Reading a minibinder's interface with a Pseudomonas HEPN protein

The target is a RiboL-PSP-HEPN domain-containing protein from Pseudomonas, possibly a single domain of it: MLFEGVRALSRERLAEVQQLLNHIVSLEPEDVTTPHPPEVKILRGFFYVHLYAALEKSINEAVQLTLRLIASQNTPAKDYKLSFGSVVARGRLQAFKGCSYKVYNDNASSIFSSLESNEITNIDEFQFSDVLMNVWTNSILEVFNSFGIASFVVEPRVRTTIDELVENRNKVAHGRESALTVGERHRSRILRDKFSIVTNLIDSVIAHLEIFYNTRAFLKVN

The starting design is a 63-residue minibinder: SERARRKRRFQRAMKKLVRAYLKADKKLRAAGDMKGGKRLFRYAMREFGRLLLDYVREQEEAS

Co-folded model of the target and the binder:
């Protein structure tokens, strides 16, 4: 229910990508020996970019919603599970990473005292925006590790697909390769497989975050 | 049928946009203009996204 808005937006974006795929299929020659026209190759290049955009926006929106919902509970810092503590103390952890040796012990002590505080913690819903600027497999895993969600795993085939998708989008978006060049690599059968893998990944991320919130898995007392 | 008319209109719009992109991209790459290529790509992606979204919504409204 609370996550249905994010699901609906994700489904709309994926419907756009599905229509692009259907269009590509309709233009591809049936005869495997017939060269594909440049227009089809360009559209396949665009497919990678649109599929990535659907992934990126859906993952970011799901994480932001989860953090916004958690923040709205107005929870004292001491009531969060330690496994979620890096999210609770993220600002102090960032400051600690860049601190001088002269303030090291004070900053370290401050992190631990902040996690025992009776004060209501402000959790920034956007704190993972830099991590998720490029949605590599490891970026998603970093978020889940920070949340303390050990059950989320990414199989090697999914990792390969996602990281290849990010790389191909970056090549086209940054002008290093044309959409034509990227689009030469795989035909629509392979693209259909990548679409399915991305769709399933998005669904899995949303489902894990929804369970995490609904069960209050971030709290010492559920 | 109206369904067939909407599909043909979509296909014509997509074909026009793809051909315009190909022509512009060829010129920019021949000139070595990487910043122009990035701007062209962003514009093309926005226009493709609009065409796709409009088509999806038209299909849903017709059902």
């Amino acid at each position: 229910m609370l996550f249905e808005g994010v699901r609906a937006l994700s489904r709309e974006r994926l419907a756009e990508v599905q229509q692009l795929l259907n269009h590509i299929v309709s233009l591809e020659p049936e005869d495997v020996t017939t060269p594909h026209p440049p227009e089809v190759k360009i559209l396949r290049g665009f497919f990678y970019v649109h599929l990535y955009a659907a992934l990126e926006k859906s993952i970011n929106e799901a994480v932001q919603l989860t953090l916004r919902l958690i923040a709205s509970q107005n929870t004292p810092a001491k009531d969060y599970k330690l496994s979620f503590g890096s999210v609770v103390a993220r600002g102090r952890l960032q400051a600690f990473k860049g601190c001088s040796y002269k303030v090291y012990n004070d900053n370290a002590s401050s992190i631990f005292s902040s996690l025992e505080s009776n004060e209501i913690t402000n959790i920034d819903e956007f704190q993972f925006s830099d991590v998720l600027m490029n949605v590599w497999t490891n970026s998603i895993l970093e978020v889940f590790n920070s949340f303390g969600i050990a059950s989320f795993v990414v199989e090697p085939r999914v990792r390969t697909t996602i990281d290849e998708l990010v790389e191909n989008r970056n090549k086209v978006a940054h002008g290093r390769e044309s959409a034509l060049t990227v689009g030469e690599r795989h035909r629509s059968r392979i693209l259909r497989d990548k679409f399915s893998i991305v769709t399933n990944l998005i669904d899995s991320v949303i489902a894990h975050l929804e369970i995490f919130y609904n069960t209050r898995a971030f709290l010492k007392v559920n | 049928s109206e369904r067939a008319r909407r599909k043909r209109r979509f296909q014509r719009a997509m074909k026009k946009l793809v051909r315009a992109y190909l022509k512009a991209d060829k010129k920019l790459r021949a000139a070595g203009d990487m910043k122009g290529g990035k701007r062209l790509f962003r514009y093309a992606m926005r226009e493709f996204g609009r065409l796709l979204l409009d088509y999806v919504r038209e299909q849903e409204e017709a059902s």

Every structure here is computed, and every statement about binding is inferred from those models without any measurement.

The site is mostly helical. The target offers a hydrophobic patch around I42, L43, F46 and V49, with H50 beside it, a more polar stretch bearing E12, E16, Q19 and H23, and a loop from G175 to S178. The binder's first helix lays V18, Y21 and L22 on the patch. Its second adds F41, M45 and F48, then follows the polar stretch with L52 and L53. Each design is compared with the parent sequence, meaning the best one so far.

What happens with M14Y+F41V+L52D? The modelled interaction gets much weaker, and the binder can no longer be placed reliably. In the parent sequence, M14 touches target H23, F41 covers F46, V49, V172 and A173, and L52 lies against E16, Q19, L20 and H50. Losing the ring and putting an acid beside E16 are both plausible costs, though we cannot separate them.

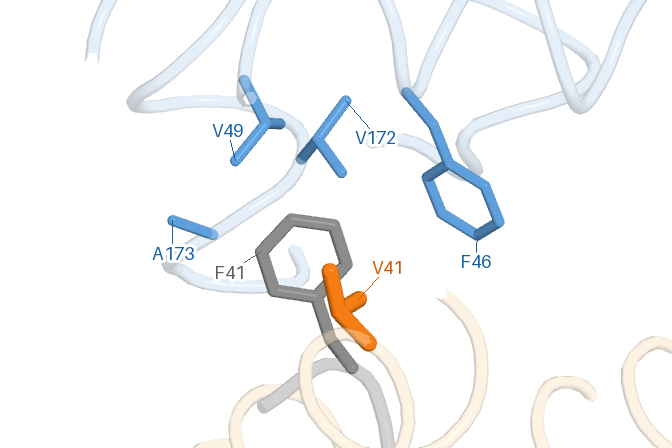
F41V beside target F46, V49, V172 and A173, with the old side chain gray, the new one orange and target residues blue. Dashes in these pictures mark polar contacts in a single prediction; the discussion ignores those that don't recur across predictions.

What about L53K alone? It is predicted to boost binding greatly. Leucine lies against the target's acidic E12 and E16, whereas lysine forms a salt bridge with E16, a likely better chemical match. Elsewhere, binder Y21 gains a hydrogen bond to the target's A179 backbone and D25 gains one to S178, while R57 loses its bridge to E12. L53K joins the parent sequence.

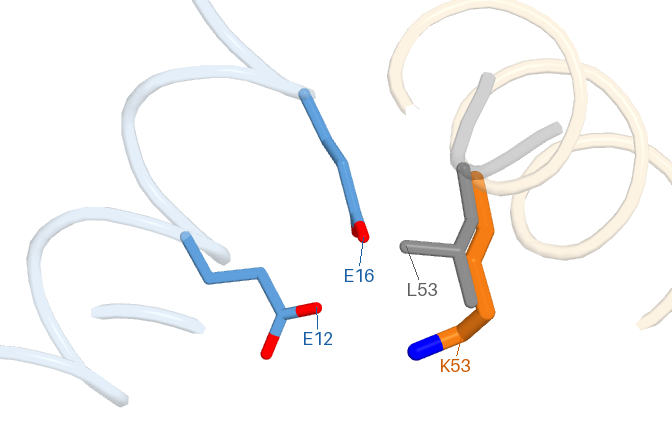
L53K with target E12 and E16.

How does D25L+R29Q+G49N fare? It is expected to hurt badly. Binder L25 cannot keep aspartate's hydrogen bond to target S178, although Q29 bonds to the backbone of G175 and R176, and N49 to H50. The binder also shifts, taking F10, Q11 and M14 off target H23. New hydrogen bonds apparently need not compensate for a disturbed fit.

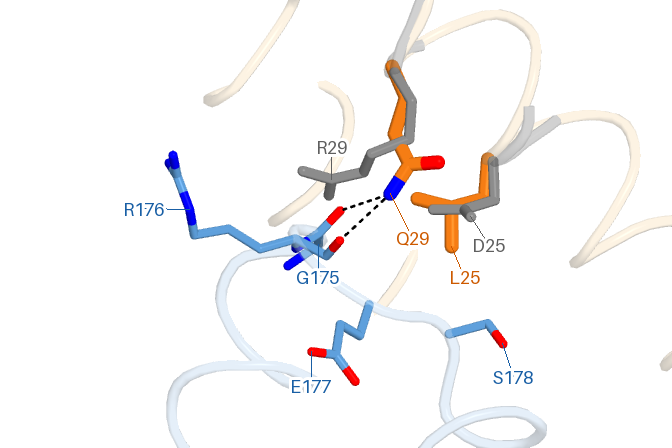
R29Q and D25L by target G175, R176, E177 and S178, with the old binder laid onto the new pose.

Where does V18L+M34D+F41M leave us? With much weaker predicted binding. Binder L18 adds contact with target F46, but D34 gives up methionine's contact with R176, and M41 misses V49 and A173. The hydrogen bonds from binder Y21 and D25 also vanish, suggesting a looser hold around the target's loop.

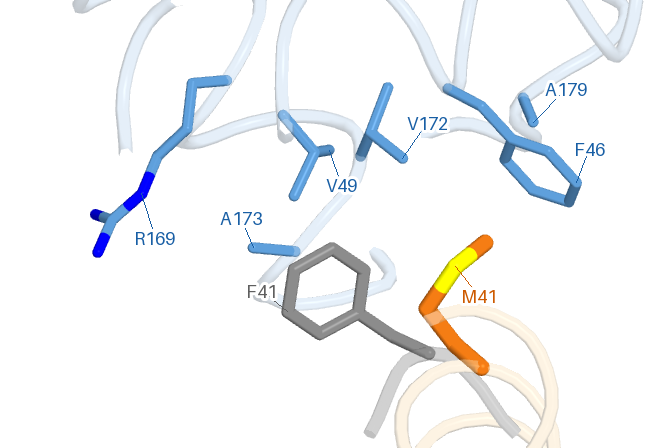
F41M among target F46, V49, R169, V172, A173 and A179.

What would you expect of F10W+Y21E+D25L? It is predicted to diminish binding sharply, and no dependable arrangement of the complex emerges. In the parent sequence, F10 touches target H23, Y21 covers I42, F46 and A179, and D25 bonds to S178. Burying glutamate's charge on the hydrophobic patch is a reasonable suspect, but it is not tested alone.

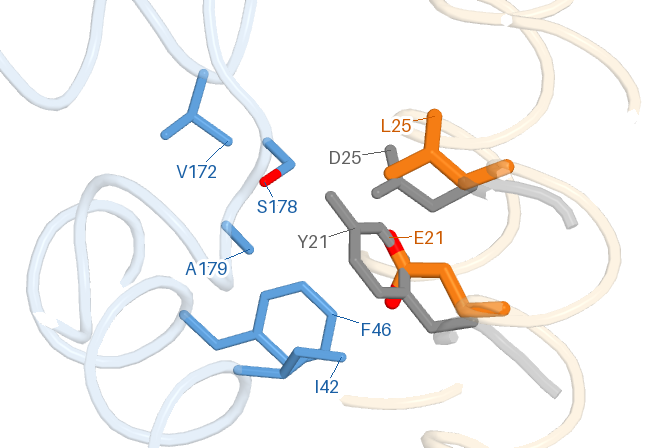
Y21E and D25L near target I42, F46, V172, S178 and A179.

And R29M+M34L+F41M? The modelled interaction again gets far weaker. Methionine at binder position 29 cannot supply arginine's hydrogen bond to the target's G175 backbone, L34 leaves R176 and only grazes G175, and M41 loses V49. Reduced contact with the loop may be part of the cost.

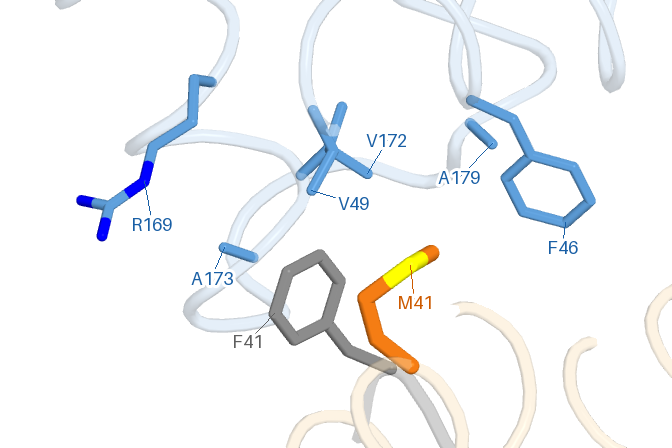
F41M with target F46, V49, R169, V172, A173 and A179.

Which way does F48S+Y55L+E60R go? This design is predicted to strengthen binding and becomes the parent sequence. Binder S48 gives up the ring's contact with target L43 but stays on F46 and hydrogen-bonds to H50. L55 touches Q19 as tyrosine does. R60 forms a salt bridge with target E12, where glutamate has no lasting partner. Either new polar pairing could contribute.

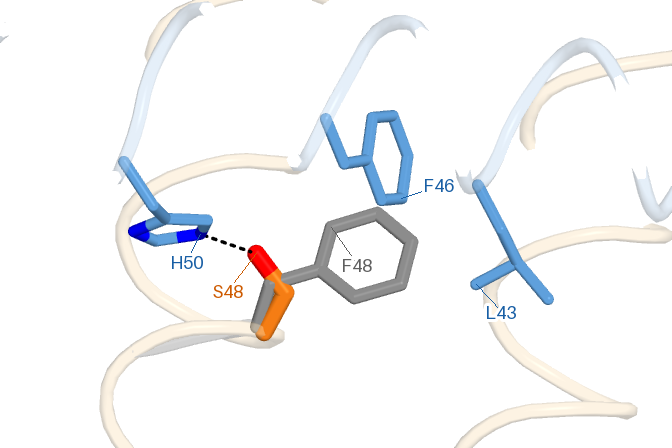
F48S beside target L43, F46 and H50.

What does the single mutation L52F do? It is predicted to weaken binding. Phenylalanine keeps leucine's contacts with target E16, L20 and H50 but loses Q19. Since both side chains are hydrophobic, shape probably matters here, with branched leucine fitting better than a flat ring.

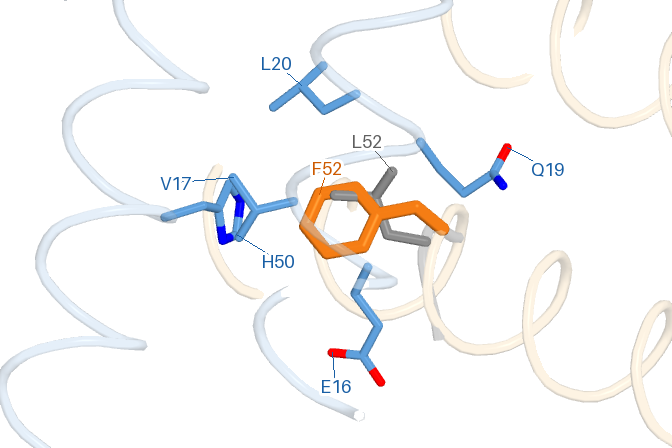
L52F among target E16, V17, Q19, L20 and H50.

How about V18A+K53Q+V56W? Predicted binding hardly moves, so the parent sequence stays. Binder A18 loses target I42, Q53 touches E16 without a salt bridge, and W56 rests on A15 and E16 as valine does. Fresh contacts, such as binder L17 on target F46, may offset the losses.

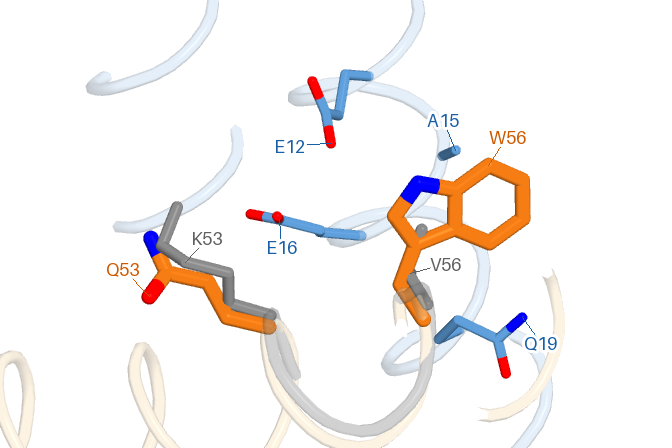
V56W and K53Q with target E12, A15, E16 and Q19.

What comes of K53R alone? It is expected neither to help nor to hurt, and is not kept. Arginine still lies against target E16 but lacks lysine's salt bridge. That bridge therefore looks dispensable here, and the earlier gain may owe more to replacing leucine with a long polar side chain.

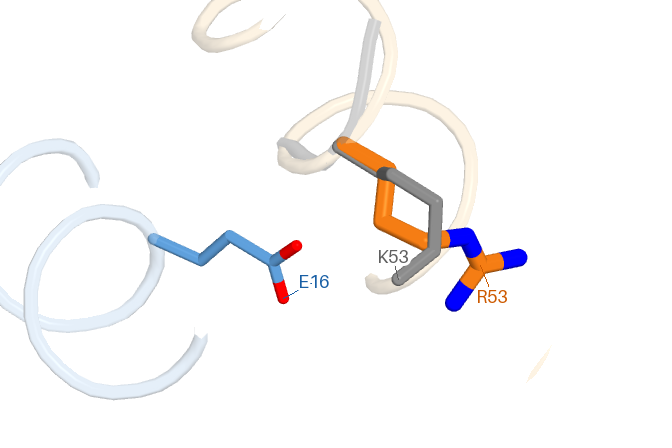
K53R next to target E16.

How does F10L+M14I+F41M compare? The modelled interaction is about as strong as before, and the parent sequence stands. Binder L10 lets go of target H23, while I14 moves from L43 onto H23, perhaps standing in for it. M41 trades V49 and A173 for F46 and keeps V172. Methionine can thus be tolerated at 41, so we cannot simply blame it for the earlier losses.

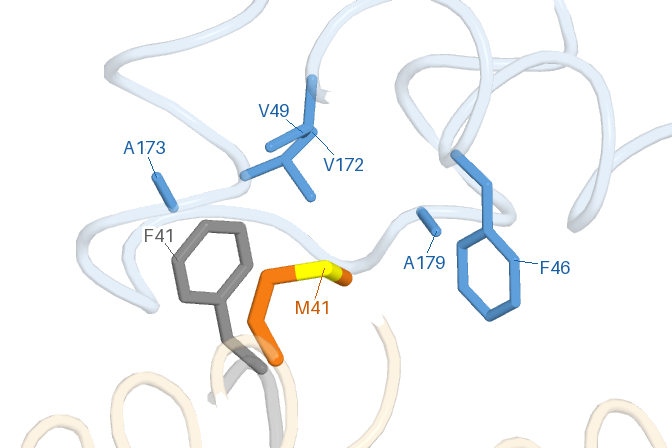
F41M beside target F46, V49, V172, A173 and A179.

Then what of R6I+G37V+K53R? The modelled interaction gets stronger, and all three mutations enter the parent sequence. The contacts do not explain why. Binder position 6 stays off the interface, position 37 still only brushes target G175, and R53 touches E16 without the bridge. Binder D25 even loses its bond to S178. Since K53R alone is neutral, the other mutations or the combination presumably matter.

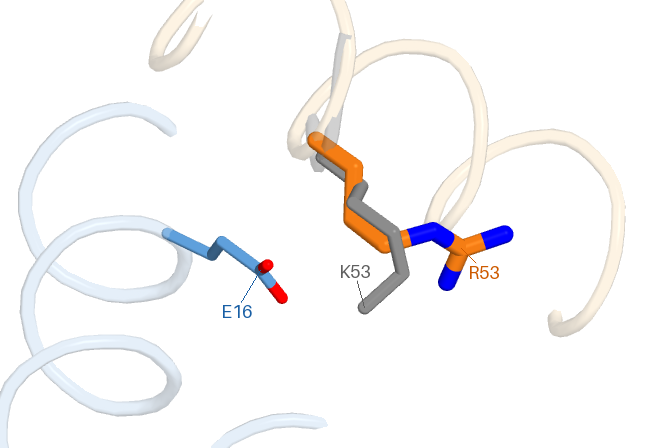
K53R against target E16.

What is your guess for Y21Q+F41V+L52Y? It is predicted to weaken binding severely. Binder Q21 keeps only target F46, losing I42 and the bond to A179, and V41 reaches only V172. Y52 gains a hydrogen bond to H23 but leaves H50. Thinner cover on the hydrophobic patch and another ring at 52 could both be costly.

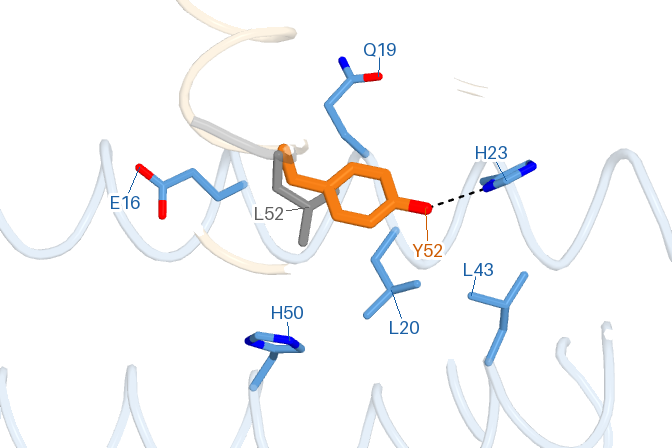
L52Y among target E16, Q19, L20, H23, L43 and H50.

And K15R+Y21F+L22M? Predicted binding holds level, and nothing is carried forward. Binder R15 only skims target E39, like lysine, and M22 stays on I42. F21 keeps tyrosine's contacts with I42, F46 and A179 without the hydrogen bond, which suggests that the ring matters more than its hydroxyl.

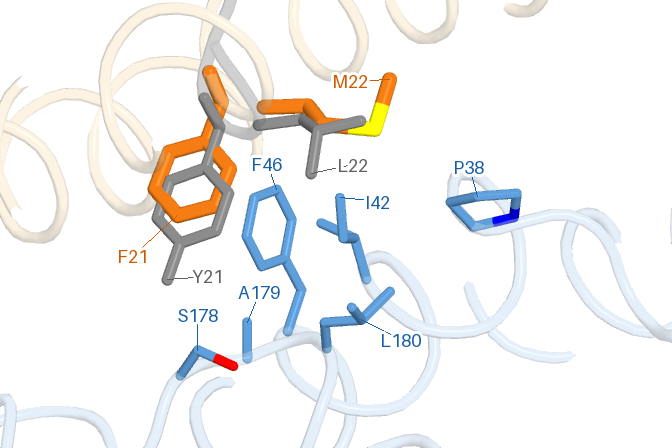
Y21F and L22M with target P38, I42, F46, S178, A179 and L180.

Where does R19K+A20D+R53K land? No real change in binding is expected, so the parent sequence remains. Binder positions 19 and 20 have no lasting target partner before or after. K53 restores the salt bridge with target E16, and again lysine and arginine look interchangeable.

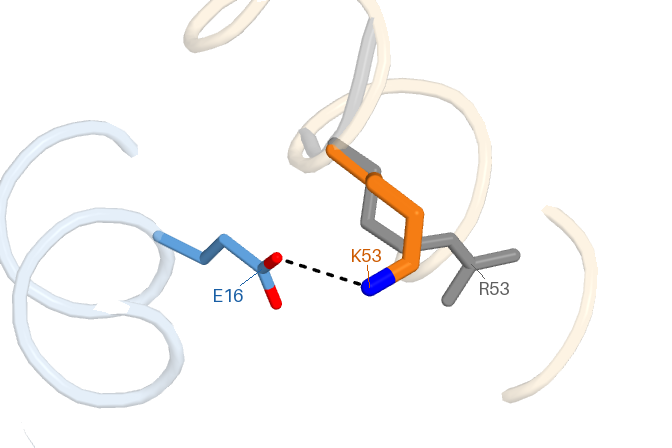
R53K beside target E16.

What does M14L+S48F+L55T do? It is expected to hurt considerably. Binder L14 adds target H23, and F48 reaches L20 but gives up serine's hydrogen bond to H50, while T55 scarcely meets Q19. Nearby, binder A44 comes off target F46 and M45 off H50, and Y21 loses its bond to A179. The bulky ring may be displacing its neighbours, though position 55 changes both times that 48 does.

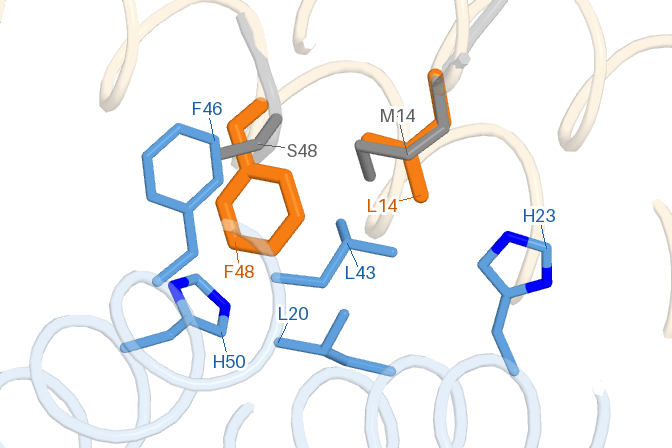
S48F and M14L near target L20, H23, L43, F46 and H50.

How does R29A+M34S+L52R turn out? It is predicted to diminish binding greatly. Binder R52 gains a salt bridge with target E16 and a hydrogen bond to H50 but loses Q19. The short A29 and S34 both fall away from the loop, removing arginine's bonds to the backbone of G175 and E177. Losing the loop, the leucine or both probably outweighs the new pairings.

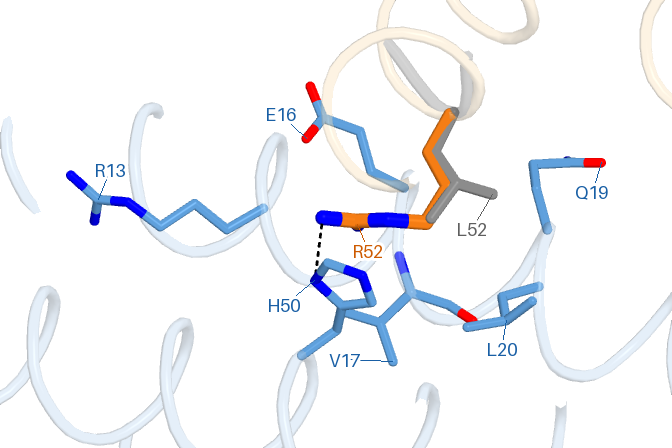
L52R among target R13, E16, V17, Q19, L20 and H50.

The best design overall carries R6I+G37V+F48S+L53R+Y55L+E60R, has a confidently modelled interface, and is predicted to bind far more strongly than the start: SERARIKRRFQRAMKKLVRAYLKADKKLRAAGDMKGVKRLFRYAMRESGRLLRDLVREQREAS

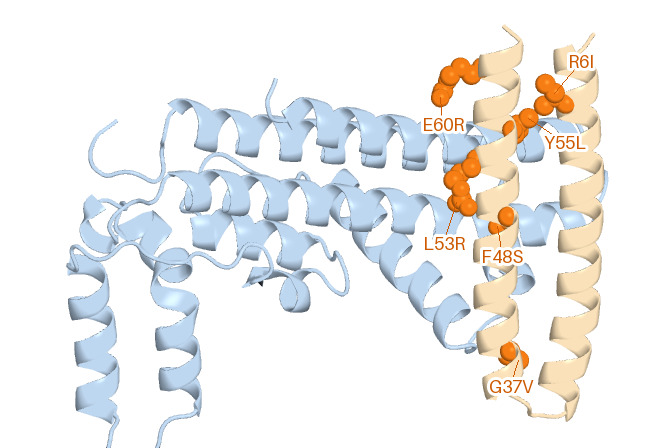
The whole final complex, with the target pale blue, the binder pale orange and side chains that differ from the start as orange spheres.

So what does this target want? The predictions favor a hydrophobic centre, with an aromatic ring at binder position 21 over target I42, F46 and A179, and large nonpolar side chains at 41 and 45 around F46, V49 and V172. At 52 they prefer leucine to every alternative tried. They favor a long polar side chain such as lysine or arginine at 53, facing target E16, which is the clearest single gain. With less certainty, because these mutations come in groups, they favor serine at 48 by target H50, leucine at 55 on Q19, arginine at 60 by E12, and arginine at 29 holding the loop backbone.

They argue against leucine at 53 and a ring at 52, and more tentatively against acids at 21 or 52, valine at 41, and mutations that release the target's loop. An added hydrogen bond or salt bridge does not assure stronger predicted binding when the surrounding fit suffers.